The target is a DUF736 domain-containing protein from Hyphomicrobiales.

Target sequence: MTELSNFIRFNEDGTLSGNIASIAYDIDVAGEPYTSTNKDAPVYRIFAKSPRGRRVELGGIWKKKNQNGGDYLSLSVSTGHGRLNANLGRYPGQDDEDLMAVIPWD

Starting nanobody, numbered sequentially along the chain: QVQLVESGGGMVQPGGSLRLSCAASGFTFSHRWMSWVRRAPGKGPEWVSTIFQNGSQPSYADSVKGRFTISRDNAKNTLYLQMNSLKPEDTALYYCATSRFPGQSRFDHWGQGTQVTVSS

Computed backbone of the complex, before any changes:
């Protein structure tokens, strides 16, 4: 069984599932679309389960503009071991169009 | 079975306006990013505009920004493109498409297209 890490999958029902992982954490995440009149609001809210199973909101995903004027998605979440800021991009070695890699800014 | 059917194209003079519609069925429309893509004669597909599930977060290619407005009506499963101040370079076959993310050039489903022709 092969499991992916540091990814976001865009599910058919409009939700997200994924994983963020480092040497300090390994967290499965879920995401829900978020509706707001605020143009600066995230397009998705991101959640995970605490060690005792509580649903915790970690942060969100935002639509941003790149240098060429195209759209991309940016993720910002609190991991419990600091804040992860990342872009979502093509997952290396995968042809799955609904799968994106979590690419930390740093 | 997923269907996307575009309509509203036609011939207009430069400076004119058209409103394109795309009727969607066979999937939960409100759960998807929706996009307009166009193909000009002799060219490959060019992304035009994308809109998020609830009608928020519209985005546009620089070539159409300020002239085109994307919108959606989730109660009617319909995507729209209001095109104002049309130019000859807007002449193309316009497609409605489902996009998994904004800025993605590959689409899960797309329609047959509706022709827009802008000429004197």

All structures and binding effects here are model predictions, so experiments might show something different.

## Mutant 1: H31Y

The CDR1 substitution H31Y lowers predicted affinity relative to the starting design. The binder's H31 lies against target D13 and G14 and hydrogen bonds to the D13 backbone. A longer tyrosine may be unable to keep that bond, but the mutant has no reliable pose in which to check. The start remains the working design.

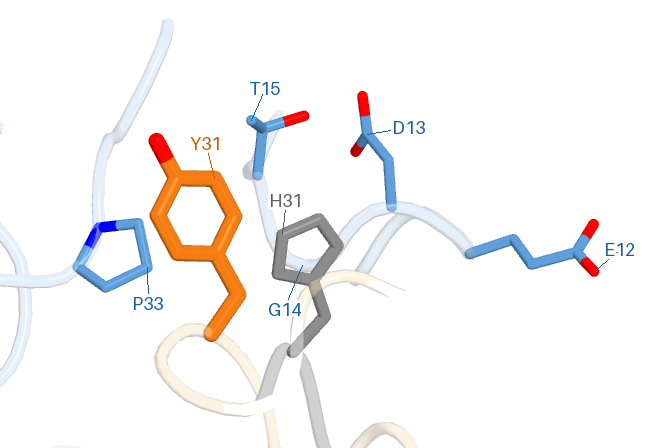
H31Y near target E12, D13, G14, T15 and P33, with the old side chain in gray, the new one in orange and target residues in blue. In every panel, a dashed line is a polar contact in that particular model; the description keeps to bonds found in a majority of the models.

## Mutant 2: S59T/R100Y/G103S

S59T/R100Y/G103S is predicted to be strongly deleterious and is dropped. In the working design, binder S59 hydrogen bonds to target D71, which G103 only grazes, while R100 in CDR3 forms a salt bridge with target E12 and rests against E97 and D98. Losing a positive charge in this acidic patch is a plausible cause, though the mutant cannot be placed with confidence and the substitutions come together.

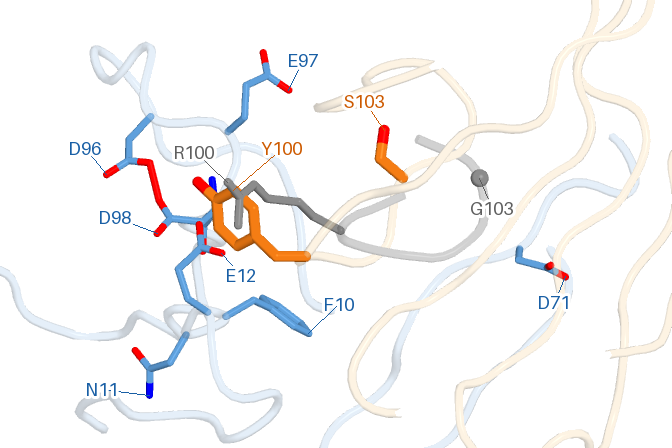
R100Y and G103S overlaid on the working design's pose, with target F10, N11, E12, D71, D96, E97 and D98.

## Mutant 3: H31R/F52Y/P102R

H31R/F52Y/P102R underperforms badly in silico, so the working design stands. Besides changing H31, it alters two nonpolar contacts: binder F52 against target P33, V43 and Y44, and binder P102 against target K63, D71 and L73. A hydroxyl or a long charged side chain could be costly to bury there, but no dependable model of the complex shows which matters.

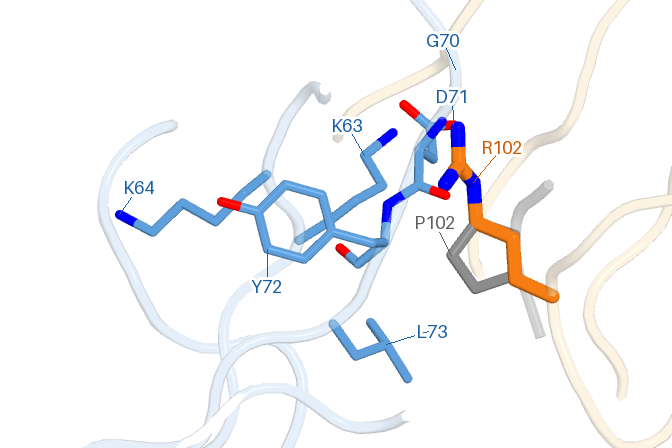
P102R superimposed on the earlier pose, beside target K63, K64, D71, Y72 and L73.

## Mutant 4: N54S/Q57D/R106H

Together, N54S/Q57D/R106H is predicted to destabilize the complex and is not kept. In CDR2, N54 touches target T35, and Q57 lies on V43 while hydrogen bonding to the A41 backbone and, through its own backbone, to K63. Binder R106 pairs with target E97. All the replacements are shorter and may fall short of these partners, although their placement is uncertain.

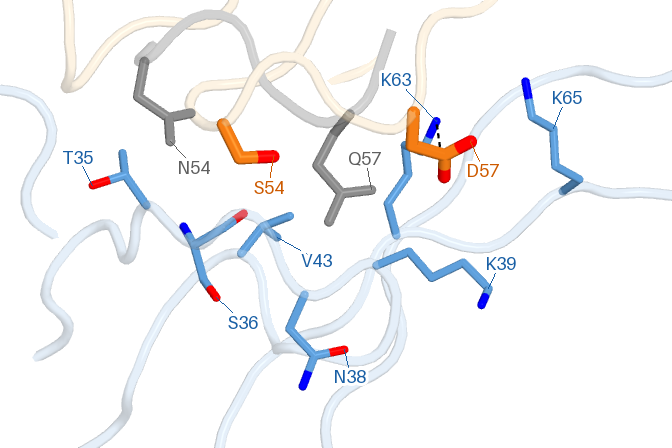
Q57D and N54S with target T35, S36, N38, K39, V43, K63 and K65.

## Mutant 5: Q57E/P58Y/P102K

With Q57E/P58Y/P102K, predicted affinity is much lower, and the working design is unchanged. The original residues all sit near target K63, though P58 hardly touches it. Lysine at binder position 102 would bring a like charge toward K63, and replacing both prolines could loosen CDR2 and CDR3. Without a trustworthy pose, these remain guesses.

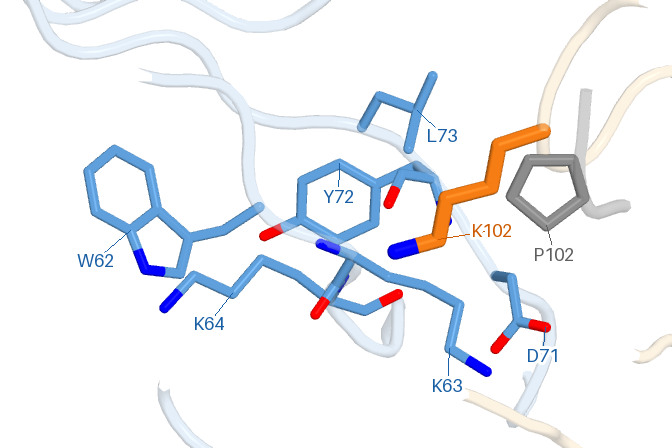
P102K laid over the working design's pose, near target W62, K63, K64, D71, Y72 and L73.

## Mutant 6: H31Y/G55N/R100K

H31Y/G55N/R100K outperforms the start in silico and becomes the working design. Y31 gives up the bond to target D13 and lies against G14 and P33. K100 keeps the salt bridge to target E12, adds one to D98, contacts F10 and N11, and bonds through its backbone to Y44. N55 finds no steady partner.

Elsewhere, binder R32 gains a hydrogen bond to the target's E12 backbone and Q53 gains one to T35, while some CDR2 packing on P33, T35 and V43 is lost. H31Y alone is predicted to be harmful, so its companions seem either to accommodate it or to outweigh its cost.

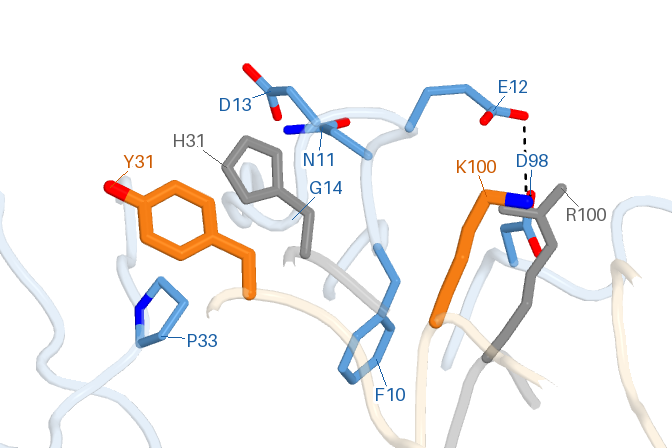
R100K and H31Y among target F10, N11, E12, D13, G14, P33 and D98.

## Mutant 7: W33S

W33S, in CDR1, is predicted to be very harmful, and the tryptophan stays. Its indole spreads across target V43, Y44, K63 and L73 and hydrogen bonds to Y44. Serine is far too small to cover that surface, which probably explains why the mutant has no well-defined binding mode.

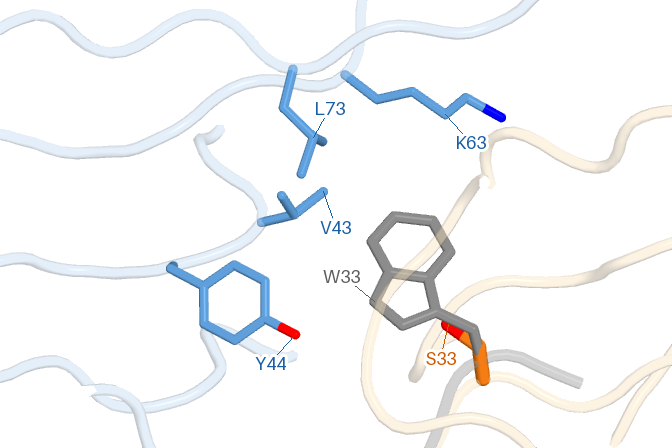
W33S facing target V43, Y44, K63 and L73.

## Mutant 8: S59T

On its own, S59T is predicted to be neutral and is not carried forward. Threonine preserves the hydrogen bond to target D71 and adds packing against K65 and D71, to no evident benefit. This tolerance suggests that S59T is not the main problem in mutant 2.

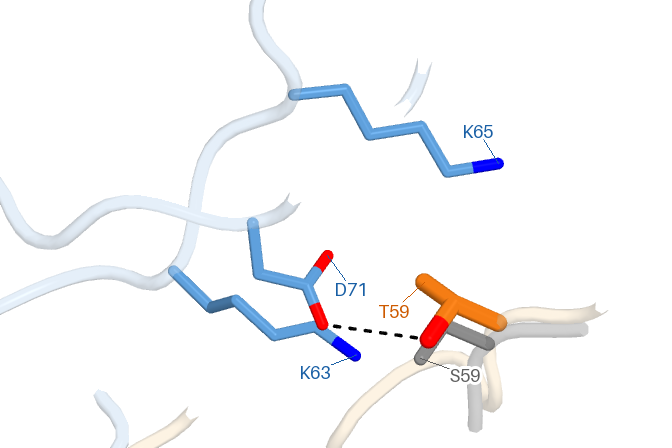
S59T beside target K63, K65 and D71.

## Mutant 9: Q57N

Q57N leaves predicted affinity about the same, so Q57 remains. The shorter amide trades a hydrogen bond to the target's K39 backbone for packing on that residue, and binder R32 loses its bond to the E12 backbone. The main-chain bond from position 57 to target K63 survives and may matter more than side-chain length.

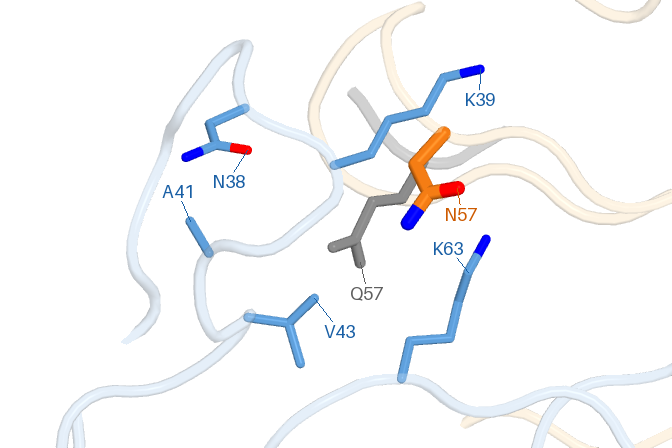
Q57N with target N38, K39, A41, V43 and K63.

## Mutant 10: F101G

F101G, in CDR3, is predicted to stabilize the complex and joins the working design. The phenylalanine rests on target F10, whereas glycine only brushes F10 and D98, so the local contacts do not explain the gain.

The binder does shift, however. Q53 now meets target V43, and N55 settles against N38 and bonds to its backbone, at the cost of K100's bond to target Y44 and P102's contact with D71. Removing the ring may let CDR2 seat better.

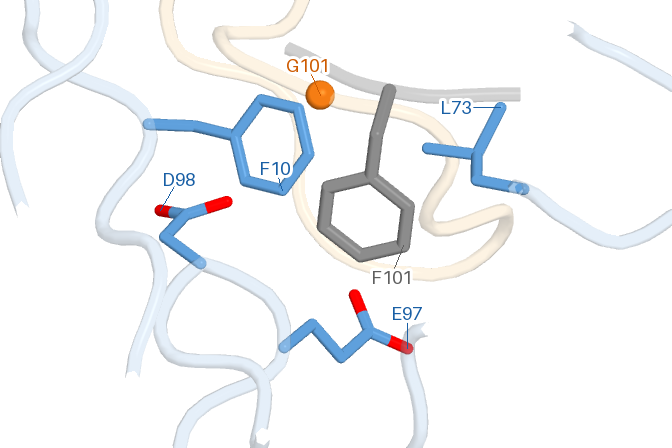
F101G near target F10, L73, E97 and D98.

## Mutant 11: W33D/N55L/K100R

Predicted affinity is far lower for W33D/N55L/K100R, which is set aside. The substitutions remove the indole that meets target Y44 and K63, replace the amide lying along S36, T37 and N38, and swap the cation paired with D98. The new geometry is unresolved, but the W33S result makes loss of the tryptophan the leading suspect.

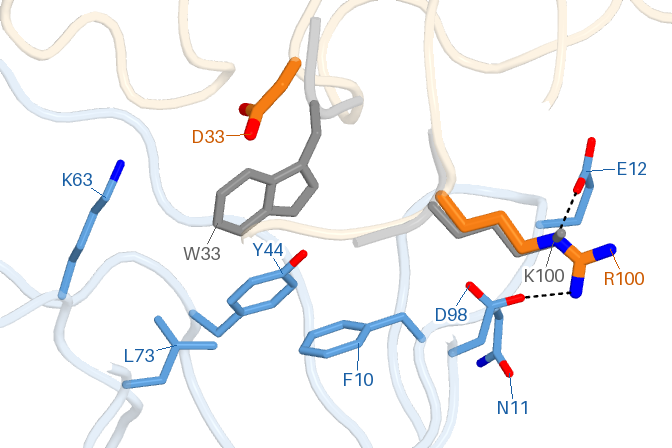
K100R and W33D with target F10, N11, E12, Y44, K63, L73 and D98.

## Mutant 12: Y31G/F52L/G101V

Y31G/F52L/G101V is predicted to destabilize the complex severely and goes no further. G31 loses the tyrosine's contacts with target T15 and P33 and scarcely reaches G14, while L52 keeps Y44 but lets go of P33 and V43. V101 does contact target F10 and M100, and binder R32 and R106 gain salt bridges, but R32 and N55 lose their hydrogen bonds to the target backbone. Stripping the aromatic rings from around target P33 plausibly outweighs the gains, though valine may also undo the benefit of G101.

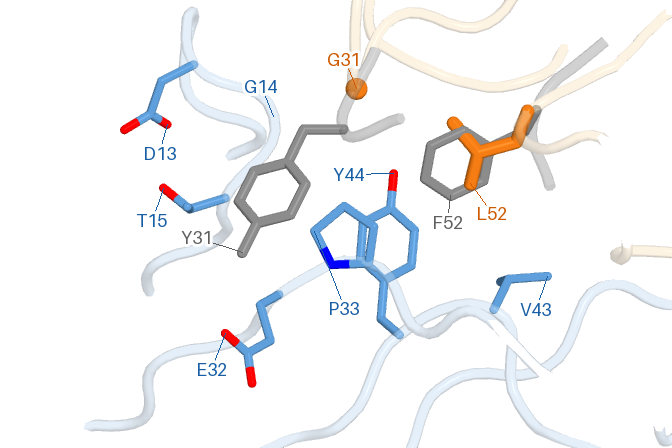
Y31G and F52L beside target D13, G14, T15, E32, P33, V43 and Y44.

## Mutant 13: S56W

The CDR2 substitution S56W underperforms in silico, and serine is retained. S56 sits against target K63, whereas the tryptophan lies on K39. Its neighbour N55 loses its packing on target S36 and N38 and its bond to the N38 backbone, so the bulky ring appears to displace useful contacts.

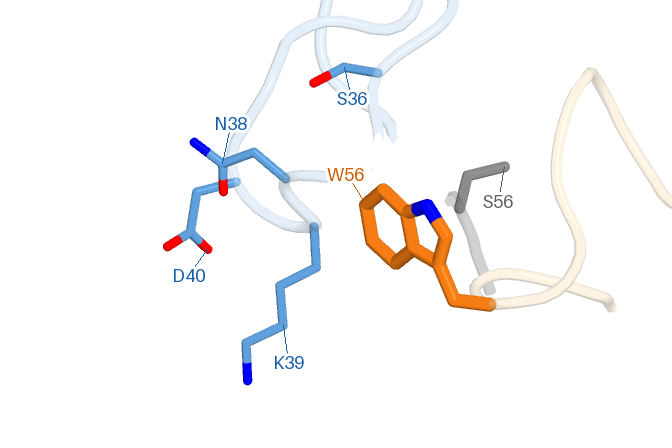
S56W near target S36, N38, K39 and D40, with the old binder superimposed on the new pose.

## Mutant 14: G103S

G103S alone is predicted to be beneficial and is adopted. Glycine at this CDR3 position makes only glancing contact with target E97, while serine hydrogen bonds to it. A small donor suits a nearby carboxylate, and with the other contacts unchanged, that bond is the likely source of the gain. This also points further toward R100Y as the liability in mutant 2, albeit in a different background.

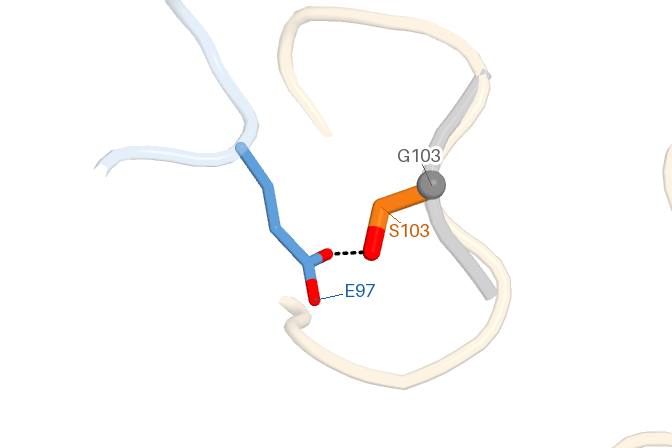
G103S next to target E97.

## Mutant 15: N55H/S59K/K100R

For N55H/S59K/K100R, predicted affinity is higher, and all three enter the working design. Where N55 lies along target S36 to N38, H55 nestles among T35, S36, N38, K39, A41 and V43, hydrogen bonding to the backbone of S36, A41 and P42. Binder Q53 also picks up target Y34.

K59 loses the serine's hydrogen bonds to target K63 and D71 and simply leans on D71, while R100 reproduces the contacts of K100. The histidine, a flat ring that can donate and accept hydrogen bonds, looks the likeliest contributor, but it is not tested alone.

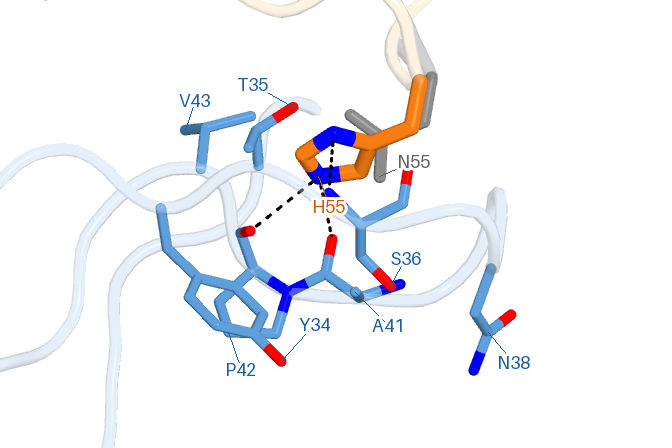
N55H among target Y34, T35, S36, N38, A41, P42 and V43.

## Mutant 16: R32I

R32I is predicted to be highly deleterious, so CDR1 keeps its arginine. R32 hydrogen bonds to the backbone of target E12, in an acidic loop. Isoleucine offers neither a side-chain donor nor a positive charge, which may be why no convincing pose emerges.

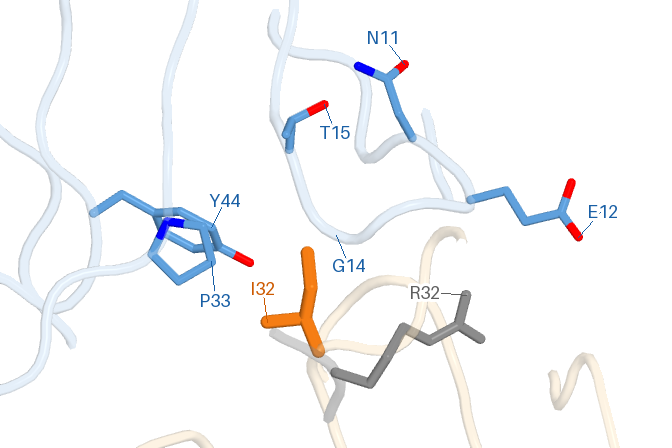
R32I placed on the working design's pose, with target N11, E12, G14, T15, P33 and Y44.

## Mutant 17: Q53Y/P102L/S103R

Q53Y/P102L/S103R underperforms by a wide margin in silico and is discarded. Binder Q53 contacts target Y34 and V43 and bonds to T35, P102 fits against F10, L73 and M100, and S103 bonds to E97. Every replacement is larger, so crowding is a reasonable guess, but the modelled complex is too uncertain to locate it.

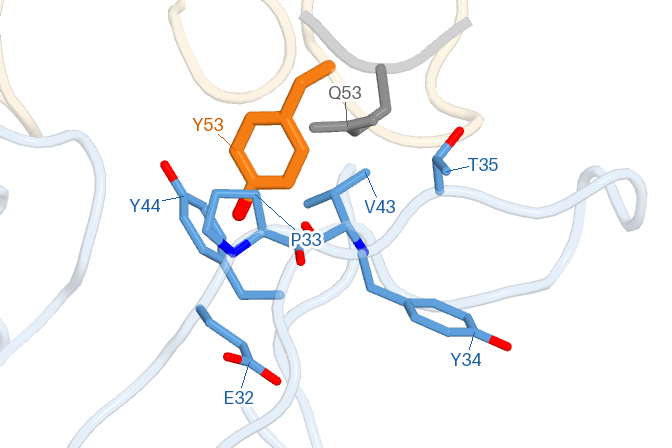
Q53Y overlaid on the earlier pose, near target E32, P33, Y34, T35, V43 and Y44.

## Mutant 18: R100L

R100L sharply lowers predicted affinity and is not kept. Leucine still touches target F10, N11, E12 and D98, but the salt bridge to D98 is gone. Binder Y31 also loses target T15, and S105 loses its hydrogen bond to E97. Since position 100 keeps its packing partners, positive charge is probably what this site needs.

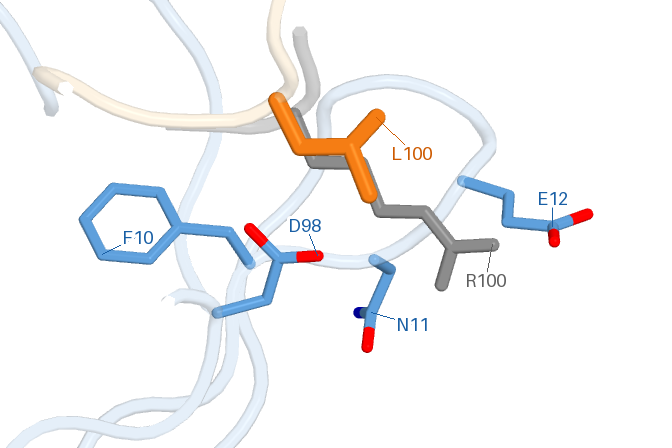
R100L with target F10, N11, E12 and D98.

## What the target wants

The best design overall is mutant 15, which differs from the start by H31Y/G55H/S59K/F101G/G103S. It far outperforms the start in silico, and its interface is modelled with confidence.

Final sequence: QVQLVESGGGMVQPGGSLRLSCAASGFTFSYRWMSWVRRAPGKGPEWVSTIFQNHSQPKYADSVKGRFTISRDNAKNTLYLQMNSLKPEDTALYYCATSRGPSQSRFDHWGQGTQVTVSS

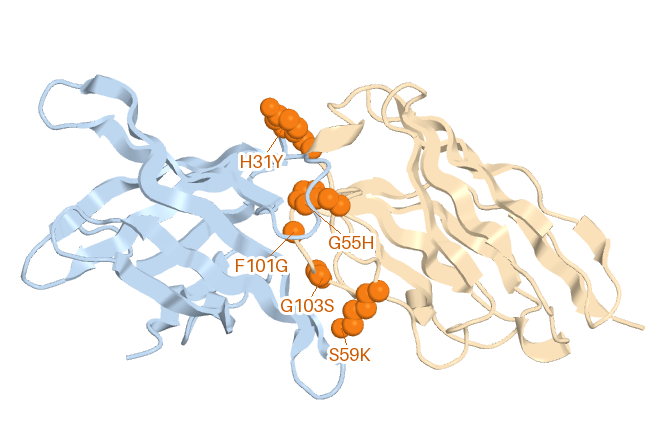
The final complex, with the target in pale blue, the binder in pale orange and side chains that differ from the start as orange spheres.

The predictions favor a binder anchored by R32, W33 and a cation at position 100, the sites where single substitutions cost most. R32 reaches the target's E12 backbone, and W33 covers K63 and bonds to Y44. Either arginine or lysine at 100 suits the acidic patch of target E12 and D98.

Around these anchors, the favored CDR3 has glycine at 101, proline at 102 against target F10, L73 and M100, and a small hydrogen-bond donor at 103 for E97. Aromatic rings at binder 31 and 52 flank target P33, while glutamine at 53 and histidine at 55 engage the loop running from Y34 toward V43. The support for 31, 52, 53, 55 and 102 comes from combined substitutions, and tyrosine at 31 is unfavorable alone in the starting design. Positions 57 and 59 tolerate conservative changes.

The predictions argue against shrinking W33, putting aliphatic residues at 32 or 100, and placing a large ring at 56 or 101. More tentatively, they also disfavor an acid at 57 and a long side chain in place of P102.